Target: DUF1232 domain-containing protein from an unclassified Candidatus Dadabacteria, sequence MQINSQTRLDRYIFEAVTKAGTLLNDRRALFSLIGSASAKIESSSGRIASIKNDLATVVELLKAWARGEYREVPWSTLLLGTGAVIYFVNPFDAIPDILPAAGLLDDASVIGFVLAAAKNDIVKFRNHKTDAAHPDTTD

Starting antibody Fv, with VH and VL each numbered sequentially from its own first residue: VH: EVQLQQSGPDLVKPGASVKISCKTSGYSFTGDALHWVKQSHGKSLEWIGGIIADVGFTSYNQKFKDKATMTVDKSSSTGYMELRSLTSEDSAVYYCTRVSLFKSPSDAFDYWGQGTLVTVSS VL: DIQMTQTTSSLSASLGDRVTITCSASQGIRNRLNWYQQKPDGTVKLLIYYASKLFSGVPSRFSGSGSGTDYSLTISNLEPEDIATYYCQQNDADELTFGGGTKLEIK

Predicted starting complex, target first:
Amino acid sequence: MQINSQTRLDRYIFEAVTKAGTLLNDRRALFSLIGSASAKIESSSGRIASIKNDLATVVELLKAWARGEYREVPWSTLLLGTGAVIYFVNPFDAIPDILPAAGLLDDASVIGFVLAAAKNDIVKFRNHKTDAAHPDTTD
Amino acid sequence: EVQLQQSGPDLVKPGASVKISCKTSGYSFTGDALHWVKQSHGKSLEWIGGIIADVGFTSYNQKFKDKATMTVDKSSSTGYMELRSLTSEDSAVYYCTRVSLFKSPSDAFDYWGQGTLVTVSS
Amino acid sequence: DIQMTQTTSSLSASLGDRVTITCSASQGIRNRLNWYQQKPDGTVKLLIYYASKLFSGVPSRFSGSGSGTDYSLTISNLEPEDIATYYCQQNDADELTFGGGTKLEIK
């Protein structure tokens, strides 16, 4: 059972990250995803509290990247972050009936696992935003 | 130009393992998912699995999940597939191929290696 | 798993002919259908993706069509280098599957 759970997680992430590559090259689709994710985060209750700050940071990173405002980020982080956001926004539409058990409904665990691999870059971007929030260092 | 160069043919004994390499060039390795395909006796093609080069995540055809292990070495732009516990049923040509994560088509195998013949002696 | 069927395993045609190779899926695959050419030396190349889109560098005499469960590859004006085996492949399901192949020979 544990081997089967890890195998399903790997397949699920593989699909989401593959779709992420396509979205990163489609500016309109990427901004649509960003908008949907922002709205869903704002309406979310405490069920995603453990990942909410990191997920919100990733959405802002993607927005800054798409606008050309923050480009020094590894492709692996863009792929992982975008994949996590795709899963967050459309868990049933993207991968319908892939987890008939309630396992995929534990979104915080799956998304948190993906975001942990990008944690250093999430922290780097968060620090970048803090520096940019000081008016004397921002145009 | 995009190229996938596979290791040469292997003759191996039953029960042993073999590791096939797939060296890529002509583009950024981290922009790919590498896939492996089996062709027995010049017959139809069977998908074995895929691996996302930059992050190492894998998806296996259930038929091959206990037979094959895919890995990547980003520093050498090389993917690997190890086949274990070989039997005569594993004698085949094995191809590596890729899906570009960033360019269309992003859901087709656009470039293929030359194939690696594996022969398991009886 | 989605089963892909190419009912014609071998086909003979003359140079200059128009050749059509068919492929059917056990369920609808939403045009997520690719065509590959395998030369006698084992070389494999992508021809058509998403049912009808021509891959870069592939001659315009190749075309793809179909929808739902039924798809086809057409070669207009057959040339000697078109001697090969042609495979369809679906990527609608997580486990990718290929058709059995259609070997094309010149009379």
């Amino acid at each position: 059972m544990q081997i089967n759970s890890q195998t399903r997680l790997d397949r699920y992430i593989f699909e989401a990250v593959t779709k992420a590559g396509t979205l990163l090259n489609d500016r309109r689709a990427l901004f649509s995803l960003i908008g949907s994710a922002s709205a869903k985060i704002e309406s979310s209750s405490g069920r995603i509290a453990s990942i909410k700050n990191d997920l919100a940071t990733v959405v802002e990173l993607l927005k800054a990247w798409a606008r050309g405002e923050y480009r020094e980020v590894p492709w692996s982080t863009l792929l992982l972050g975008t994949g996590a956001v795709i899963y967050f926004v459309n868990p049933f539409d993207a991968i319908p009936d892939i987890l008939p058990a309630a396992g995929l409904l534990d979104d915080a665990s799956v998304i948190g696992f993906v975001l942990a691999a990008a944690k250093n870059d999430i922290v780097k971007f968060r620090n970048h935003k803090t520096d940019a929030a000081h008016p004397d260092t921002t145009d | 130009e995009v190229q996938l160069q596979q290791s040469g043919p292997d003759l191996v004994k039953p029960g042993a393992s073999v590791k096939i390499s797939c060296k890529t060039s002509g583009y950024s390795f981290t922009g790919d998912a590498l896939h492996w395909v089996k062709q027995s006796h010049g017959k139809s093609l069977e998908w074995i699995g895929g691996i996302i080069a930059d992050v190492g995540f894998t998806s296996y055809n259930q038929k091959f999940k206990d037979k094959a292990t895919m890995t990547v070495d980003k520093s050498s732009s090389t993917g690997y597939m190890e086949l274990r516990s070989l039997t005569s049923e594993d004698s085949a040509v094995y191809y590596c191929t890729r899906v570009s994560l960033f360019k269309s088509p992003s859901d087709a195998f656009d470039y293929w290696g030359q194939g690696t013949l594996v022969t398991v002696s009886s | 798993d989605i089963q892909m069927t190419q009912t014609t395993s071998s086909l003979s045609a003359s140079l200059g002919d128009r050749v059509t190779i068919t492929c059917s899926a056990s369920q609808g695959i939403r045009n997520r259908l690719n065509w590959y050419q395998q030369k006698p030396d084992g070389t494999v190349k992508l021809l058509i993706y998403y049912a009808s889109k021509l891959f870069s560098g592939v001659p315009s005499r190749f075309s793809g069509s179909g929808s739902g469960t039924d798809y086809s590859l057409t070669i207009s004006n057959l040339e000697p280098e078109d001697i090969a085996t042609y495979y369809c492949q679906q990527n609608d399901a997580d486990e990718l599957t290929f058709g059995g192949g259609t070997k094309l020979e010149i009379k």

Every structure and every binding outcome below was computed; none was measured in a laboratory.

## Variant 1: VH F57D

The mutation replaced F57, in CDR-H2 of VH, with D. In the starting design this phenylalanine lay against two greasy residues of the target, I13 and L80. The change swapped a large aromatic ring for a short, negatively charged side chain.

The verdict on F57D was reduced binding, as predicted. The starting design therefore remained the best design so far.

The model could not place the variant reliably against the target, so no new contacts can be described for D57. A likely reason for the loss is that a charged group is poorly suited to a spot lined by I13 and L80, where it would give up water and gain little in return.

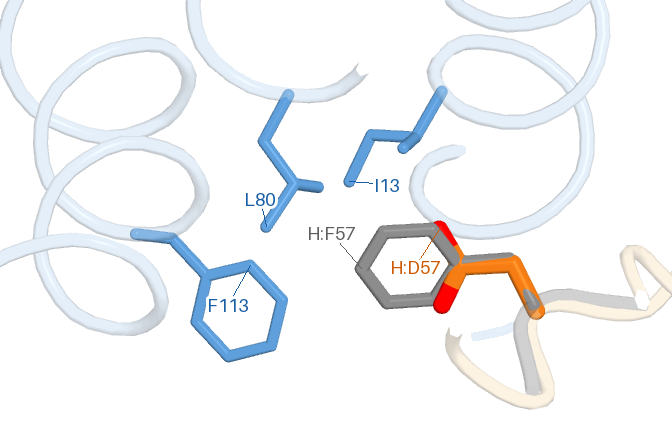
VH F57D laid onto the earlier design's pose, with the old side chain in gray, the new one in orange and the target's I13, L80 and F113 in blue. Each close-up shows one of several predicted models, with close polar atoms joined by dashes; the text follows the consensus of the predictions, so the two can differ.

## Variant 2: VH F102H

The next mutation fell in CDR-H3 of VH, where F102 packed against the target's G21 and W75. The backbone of F102 also hydrogen-bonded to the target's N25. Histidine kept a ring at this position, but a smaller and more polar one.

Of the two, the best design so far and the F102H variant, the better predicted binder of the target was the variant. F102H was carried forward.

H102 kept the backbone hydrogen bond to N25 and still packed on W75, while the contact with G21 dropped out. The contact list shows no gain that would account for the improvement. One possibility is that a side chain smaller than phenylalanine simply fits better here.

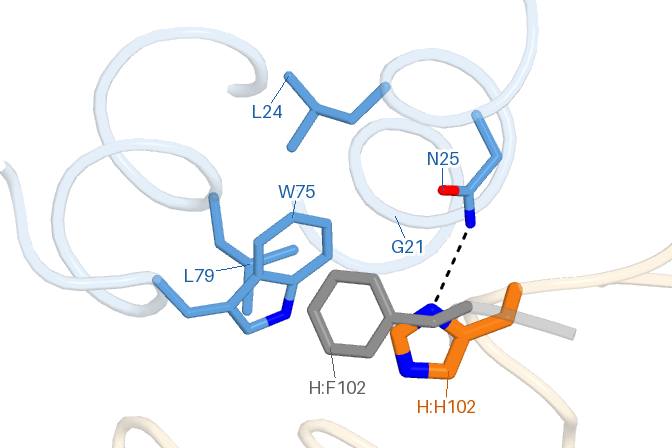
VH F102H beside the target's G21, L24, N25, W75 and L79.

## Variant 3: VH F57W with VL L96F

Two mutations were made together. In VH, F57 became W; the phenylalanine was still packed on the target's I13 and L80. In VL, L96 of CDR-L3 became F; that leucine had no steady contact with the target. Both changes added aromatic bulk, one at an established contact and one at the edge of the interface.

F57W and L96F together weakened predicted binding, and by a large margin. Neither was kept, and the F102H design stayed the best so far.

No trustworthy placement came out of the model for this variant, so the new contacts of W57 and F96 are unknown. Tryptophan may be too bulky for the space that F57 occupied, but the pair was only tried together, and the blame cannot be divided between the two chains.

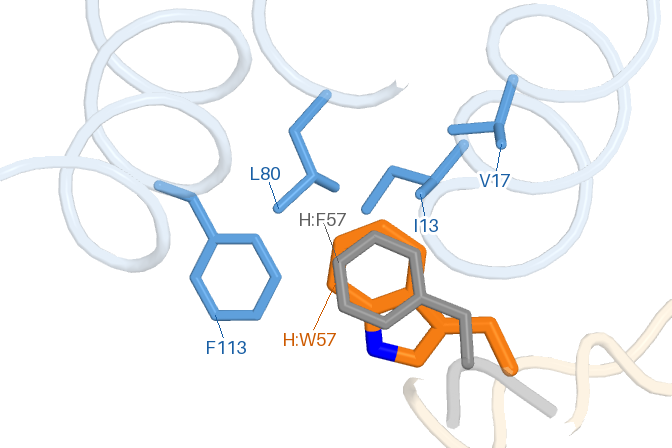
VH F57W beside the target's I13, V17, L80 and F113.

## Variant 4: VH D54E

D54 sits in CDR-H2 of VH, and its side chain hydrogen-bonded to the backbone of the target's S76. Glutamate carries the same negative charge on a side chain one carbon longer.

D54E was expected to raise affinity for the target, and the variant became the best design so far, now carrying F102H and D54E.

The hydrogen bond to S76 was no longer seen. Instead, E54 packed along the target's W75, S76 and L79, and its neighbor V55 picked up a contact with L80. The likely reason for the gain is reach: the longer side chain could cover more of the target's surface without any change in charge.

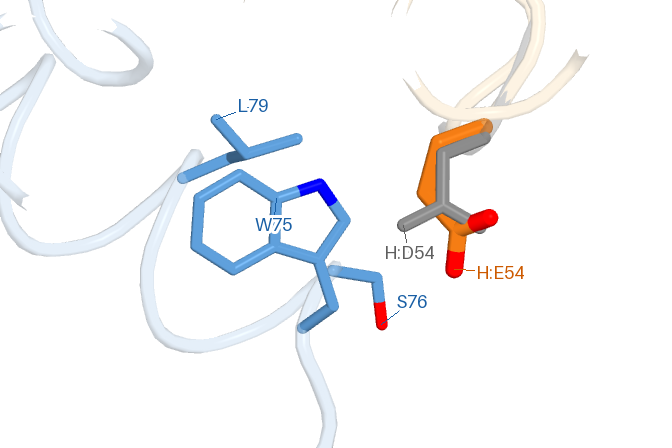
VH D54E beside the target's W75, S76 and L79.

## Variant 5: VH A33R

A33 lies in CDR-H1 of VH, where its small methyl group made only slight contact with the target's F14. The mutation put arginine there, which is long, flexible and positively charged.

If the binder were edited by A33R, it would be predicted to bind the target much less strongly. The mutation was dropped, and the D54E design remained the best so far.

The model gave no dependable position for the variant, so what R33 would touch is not known. Size and charge probably both count against it: alanine sat close to F14 with little contact to spare, and arginine would need far more room.

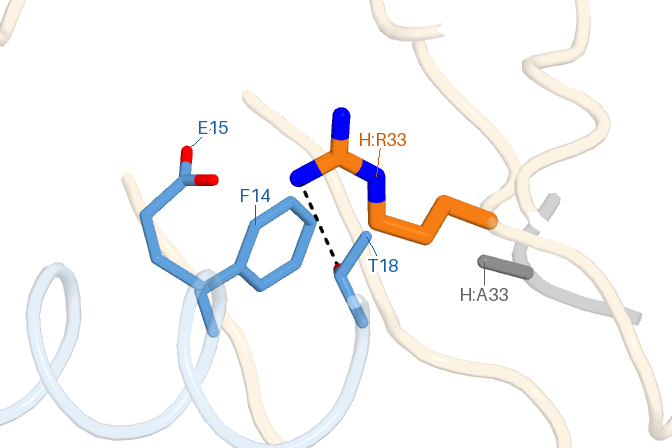
VH A33R beside the target's F14, E15 and T18.

## Variant 6: VH F57A with VL D94Y

This variant again changed both chains. In VH, F57 became A; the phenylalanine now packed on the target's I13, V17 and L80. In VL, D94 of CDR-L3 became Y; that aspartate formed a salt bridge with the target's R8, and its backbone hydrogen-bonded to the target's R11.

The verdict on F57A with D94Y was reduced binding, again by prediction. Both mutations were left out of the best design so far.

The binder shifted on the target. A57 lay against D10, I13 and F14, and Y94 packed on F14 and E15. Some polar contacts appeared: the backbone of VH Y60 bonded to R11, VH S106 hydrogen-bonded to T22, and VL E95 formed a salt bridge with R11. Against that, VH E54 lost W75 and L79, and VH V55 lost S76. The pair removed both a large greasy side chain and a negative charge facing R8, and either loss could have contributed.

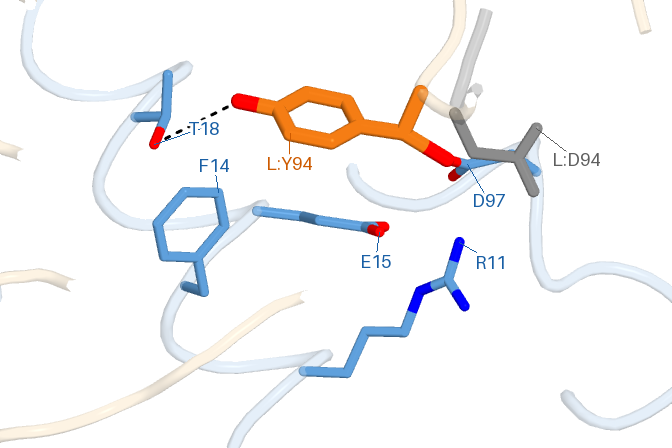
VL D94Y, with the old binder laid onto the new pose, beside the target's R11, F14, E15, T18 and D97.

## Variant 7: VH L101M

L101, in CDR-H3 of VH, packed on the target's T18 and L79, while its backbone paired with the backbone of T22 through a hydrogen bond. Methionine is also greasy, but its side chain is unbranched and more flexible.

Of the two, the L101M variant and the best design so far, the variant was predicted to be the better binder. L101M joined F102H and D54E.

M101 kept every contact that L101 had made: T18, L79 and the backbone bond to T22. The pose moved somewhat, and VH S106 lost its packing on T22. Nothing in these contacts explains the improvement.

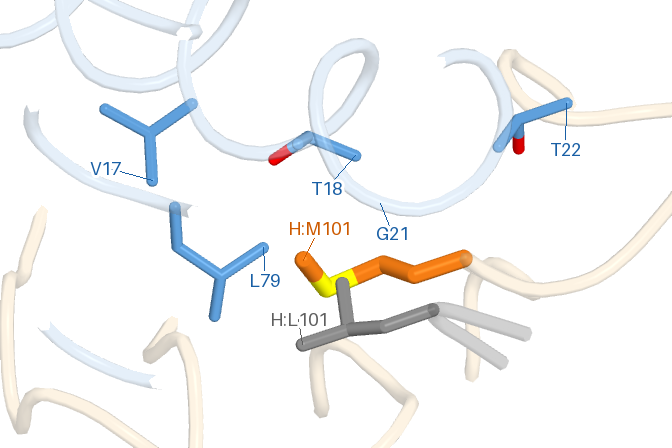
VH L101M beside the target's V17, T18, G21, T22 and L79.

## Variant 8: VH V55G

V55, in CDR-H2 of VH, packed on the target's S76 and L80. The mutation to glycine removed its side chain altogether.

V55G weakened predicted binding severely. V55 was retained, and the L101M design stayed the best so far.

G55 had no steady contact with the target, and the whole binder settled in a different pose. The likely reason is the loss of the greasy side chain that had rested on L80, perhaps made worse by the extra backbone freedom that glycine brings.

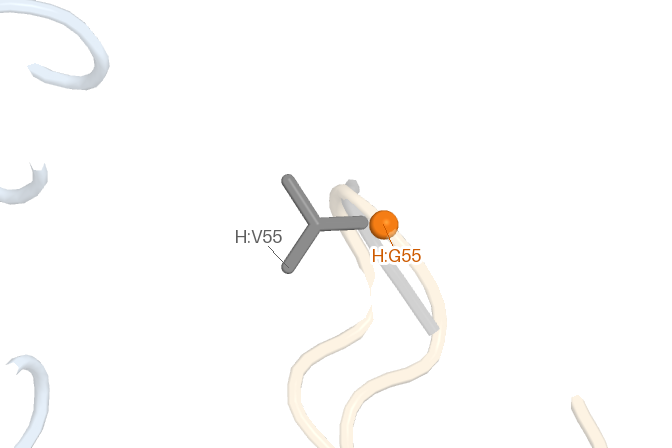
VH V55G, with the old binder laid onto the new pose; no target residue is close enough to be drawn.

## Variant 9: VH I52A

I52, also in CDR-H2 of VH, packed on the target's F14 and V17. Alanine kept the greasy character but cut the side chain down to a single methyl group.

I52A was expected to lower affinity for the target, and by a large amount. I52 therefore stayed in the best design so far.

A52 still touched F14 but no longer reached V17. The pose shifted, and new polar contacts formed: the side chain of VH E54 hydrogen-bonded to the backbone of S76, and VL R32 made a salt bridge with the target's D97. These did not rescue the prediction. Lost greasy bulk at position 52 is the probable cause.

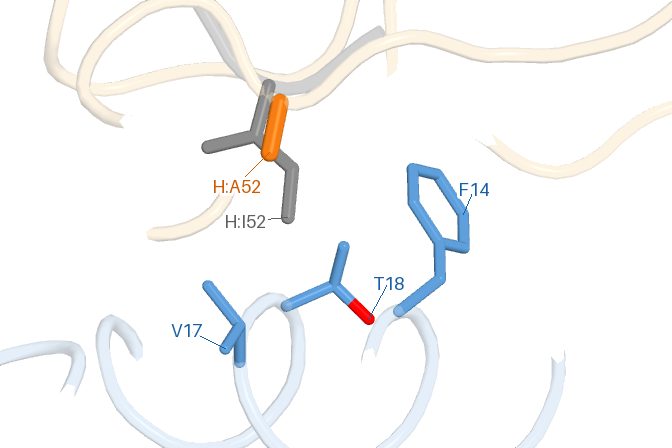
VH I52A beside the target's F14, V17 and T18.

## Variant 10: VH F57L with VH T58E

Two adjacent CDR-H2 residues of VH were changed together. F57, which in the current pose packed on the target's L80, became L. T58, which made only slight contact with F14, became E.

If the binder were edited by F57L and T58E, it would be predicted to bind the target more strongly. Both mutations were carried forward, alongside F102H, D54E and L101M.

L57 packed on F14 and V17, and E58 still met F14 only lightly. With a shift in the pose, VH I52 gained a contact with T18 and VH V55 one with L79. A smaller greasy side chain at 57 may have let the neighboring residues sit closer, but this variant alone cannot separate F57L from T58E.

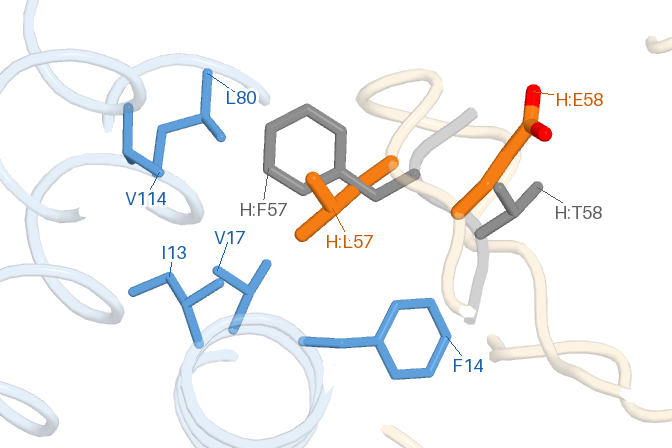
VH F57L and T58E beside the target's I13, F14, V17, L80 and V114.

## Variant 11: VH H102L

This mutation returned to CDR-H3 of VH, where H102 now made only light contact with the target's T22 and N25. Leucine replaced a polar ring with a greasy, branched side chain.

The verdict on H102L was unchanged binding, within the prediction. With no gain to justify the change, H102 was kept.

L102 touched T22, N25 and W75, all lightly. Elsewhere, VH I52 lost T18 and VH V55 lost L79. Since histidine and leucine scarcely differed in the prediction, the position probably needs neither a ring nor a polar group, which fits with its light contacts.

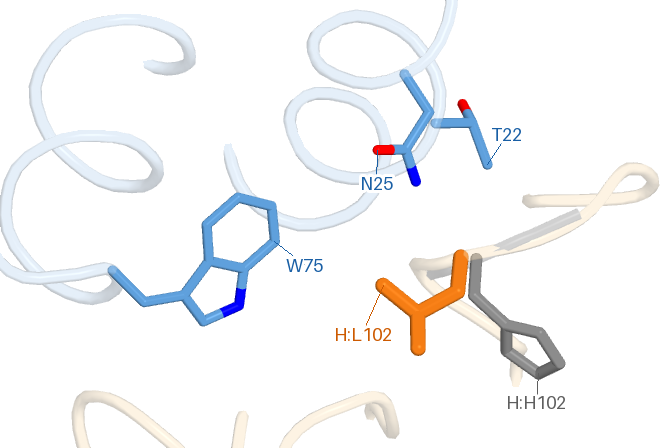
VH H102L beside the target's T22, N25 and W75.

## Variant 12: VH S59D

S59, in CDR-H2 of VH, packed its small, uncharged side chain on the target's F14. Aspartate is somewhat larger and negatively charged.

Of the two, the S59D variant and the best design so far, the better predicted binder was the best design so far, by a wide margin. S59 was kept.

The variant had no reliable modelled placement, so the contacts of D59 cannot be stated. A charge set against the aromatic F14 is the likely problem.

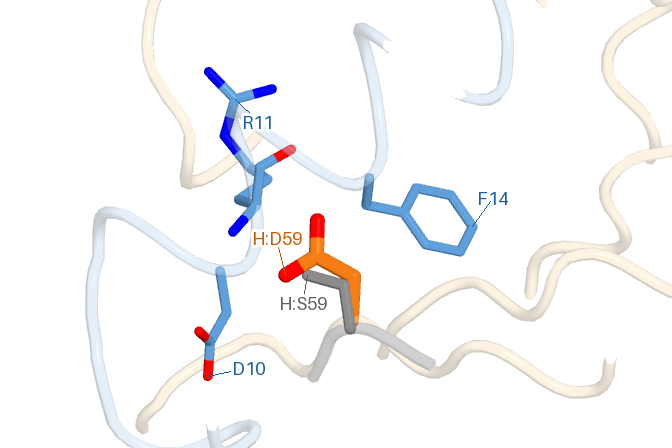
VH S59D, laid onto the earlier design's pose, beside the target's D10, R11 and F14.

## Variant 13: VH G50V with VH S106A

Two separate loops of VH were changed at once. G50, in CDR-H2, made slight contact with the target's F14 and became V. S106, in CDR-H3, lightly touched T18, K19 and T22 and became A.

G50V with S106A weakened predicted binding greatly. Neither mutation was carried forward.

The binder adopted a different pose, in which V50 packed on the target's Q6 and D10 and A106 lightly touched R11. Added bulk at position 50, where glycine had been, may have pushed the binder away from its earlier position, but the two mutations were not tested apart.

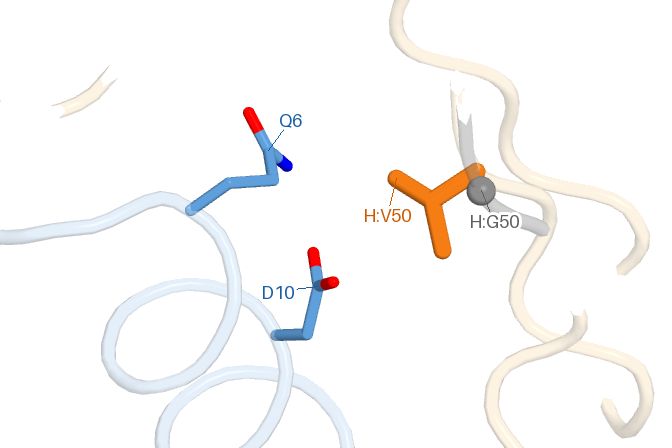
VH G50V, with the old binder laid onto the new pose, beside the target's Q6 and D10.

## Variant 14: VH L57F

Here L57 of VH, packed on the target's F14 and V17, was turned back into F while E58 was left in place. The comparison therefore tested position 57 by itself.

L57F was expected to lower affinity for the target. L57 stayed in the best design so far.

F57 reached more residues, packing on I3, L9, V17 and L80, yet the pose shifted, F14 was no longer among its contacts, and VH I52 lost T18. Leucine probably suits this greasy site better because it is smaller. The result supports F57L as a useful part of the earlier pair, while leaving the effect of T58E unsettled.

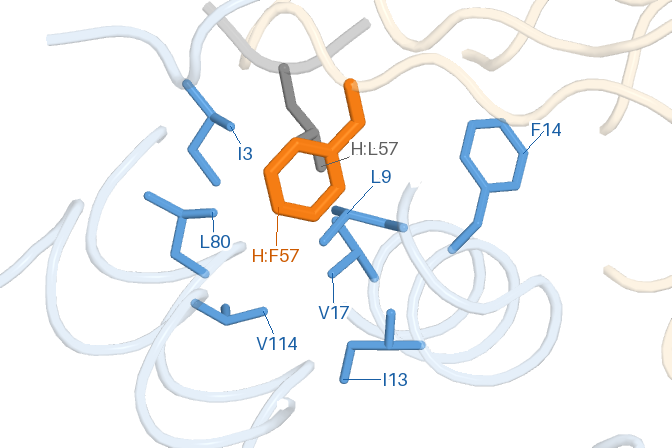
VH L57F beside the target's I3, L9, I13, F14, V17, L80 and V114.

## Variant 15: VL R30V with VL E95W

Both mutations were in VL. R30, in CDR-L1, formed a salt bridge with the target's D93 and became V. E95, in CDR-L3, made slight contact with the target's R11 and became W.

If the binder were edited by R30V and E95W, it would be predicted to bind the target just as strongly. The original residues were kept.

V30 made no steady contact, and W95 touched R11 about as lightly as E95 had. The R30 salt bridge may contribute little, or W95 may have made up for its loss; the pair cannot tell these apart.

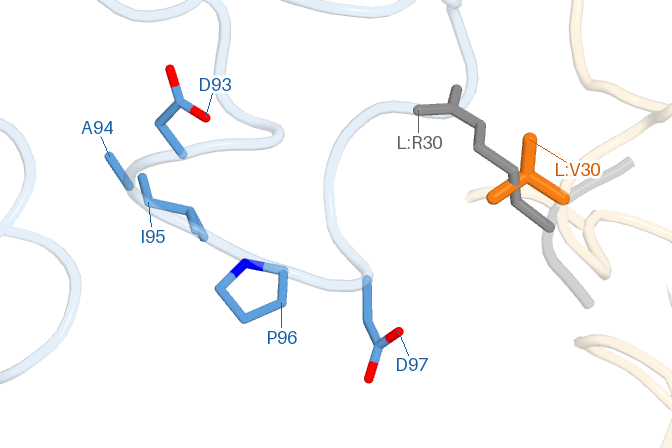
VL R30V beside the target's D93, A94, I95, P96 and D97.

## The best design overall

The best design was the one reached with F57L and T58E. It carried five mutations, all in VH: D54E, F57L, T58E, L101M and F102H. It was predicted to bind far better than the starting design, and its interface was modelled with confidence.

Final Fv, VH and VL: VH: EVQLQQSGPDLVKPGASVKISCKTSGYSFTGDALHWVKQSHGKSLEWIGGIIAEVGLESYNQKFKDKATMTVDKSSSTGYMELRSLTSEDSAVYYCTRVSMHKSPSDAFDYWGQGTLVTVSS VL: DIQMTQTTSSLSASLGDRVTITCSASQGIRNRLNWYQQKPDGTVKLLIYYASKLFSGVPSRFSGSGSGTDYSLTISNLEPEDIATYYCQQNDADELTFGGGTKLEIK

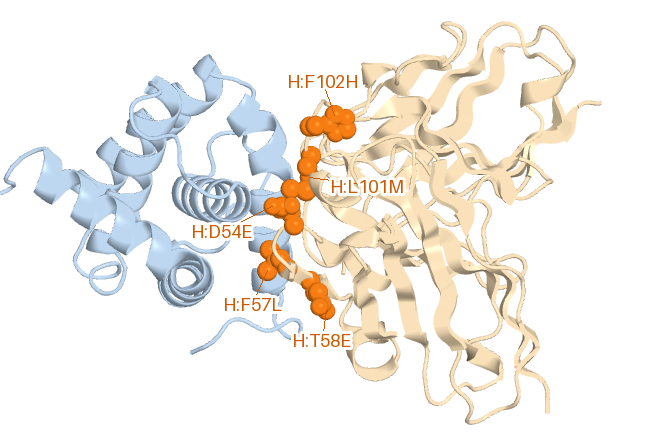
The whole final complex, with the target in pale blue, the binder in pale orange and the side chains that differ from the start shown as orange spheres.

## What this target wants from a binder

The predictions favored a VH-led interface built around greasy contacts. In CDR-H2, I52 and L57 covered the target's F14 and V17, and V55 lay on S76, L79 and L80. Cutting back I52 or V55 was predicted to be very costly. Position 57 favored a medium-sized greasy side chain: leucine surpassed phenylalanine, aspartate did poorly, and alanine and tryptophan also did poorly, though each was tried only with a VL mutation.

At position 54, the longer acid E was favored over D, lying along W75, S76 and L79. In CDR-H3, M101 was favored over leucine against T18 and L79, while position 102 accepted histidine or leucine, with histidine preferred to the original phenylalanine.

Near F14, the predictions favored keeping A33 and S59 small and uncharged. G50 is also best left alone, although its replacement was tested only alongside S106A. E58 was tolerated, but its own value is unknown.

In VL, D94 faced the target's R8 and R11, where a negative charge makes sense, though its replacement was never tested alone. R30 and E95 could be changed together without a predicted loss. For a new binder, the predictions favor filling the greasy surface around F14, V17 and L80 with side chains of moderate size, and avoiding charge at VH 33, 57 and 59.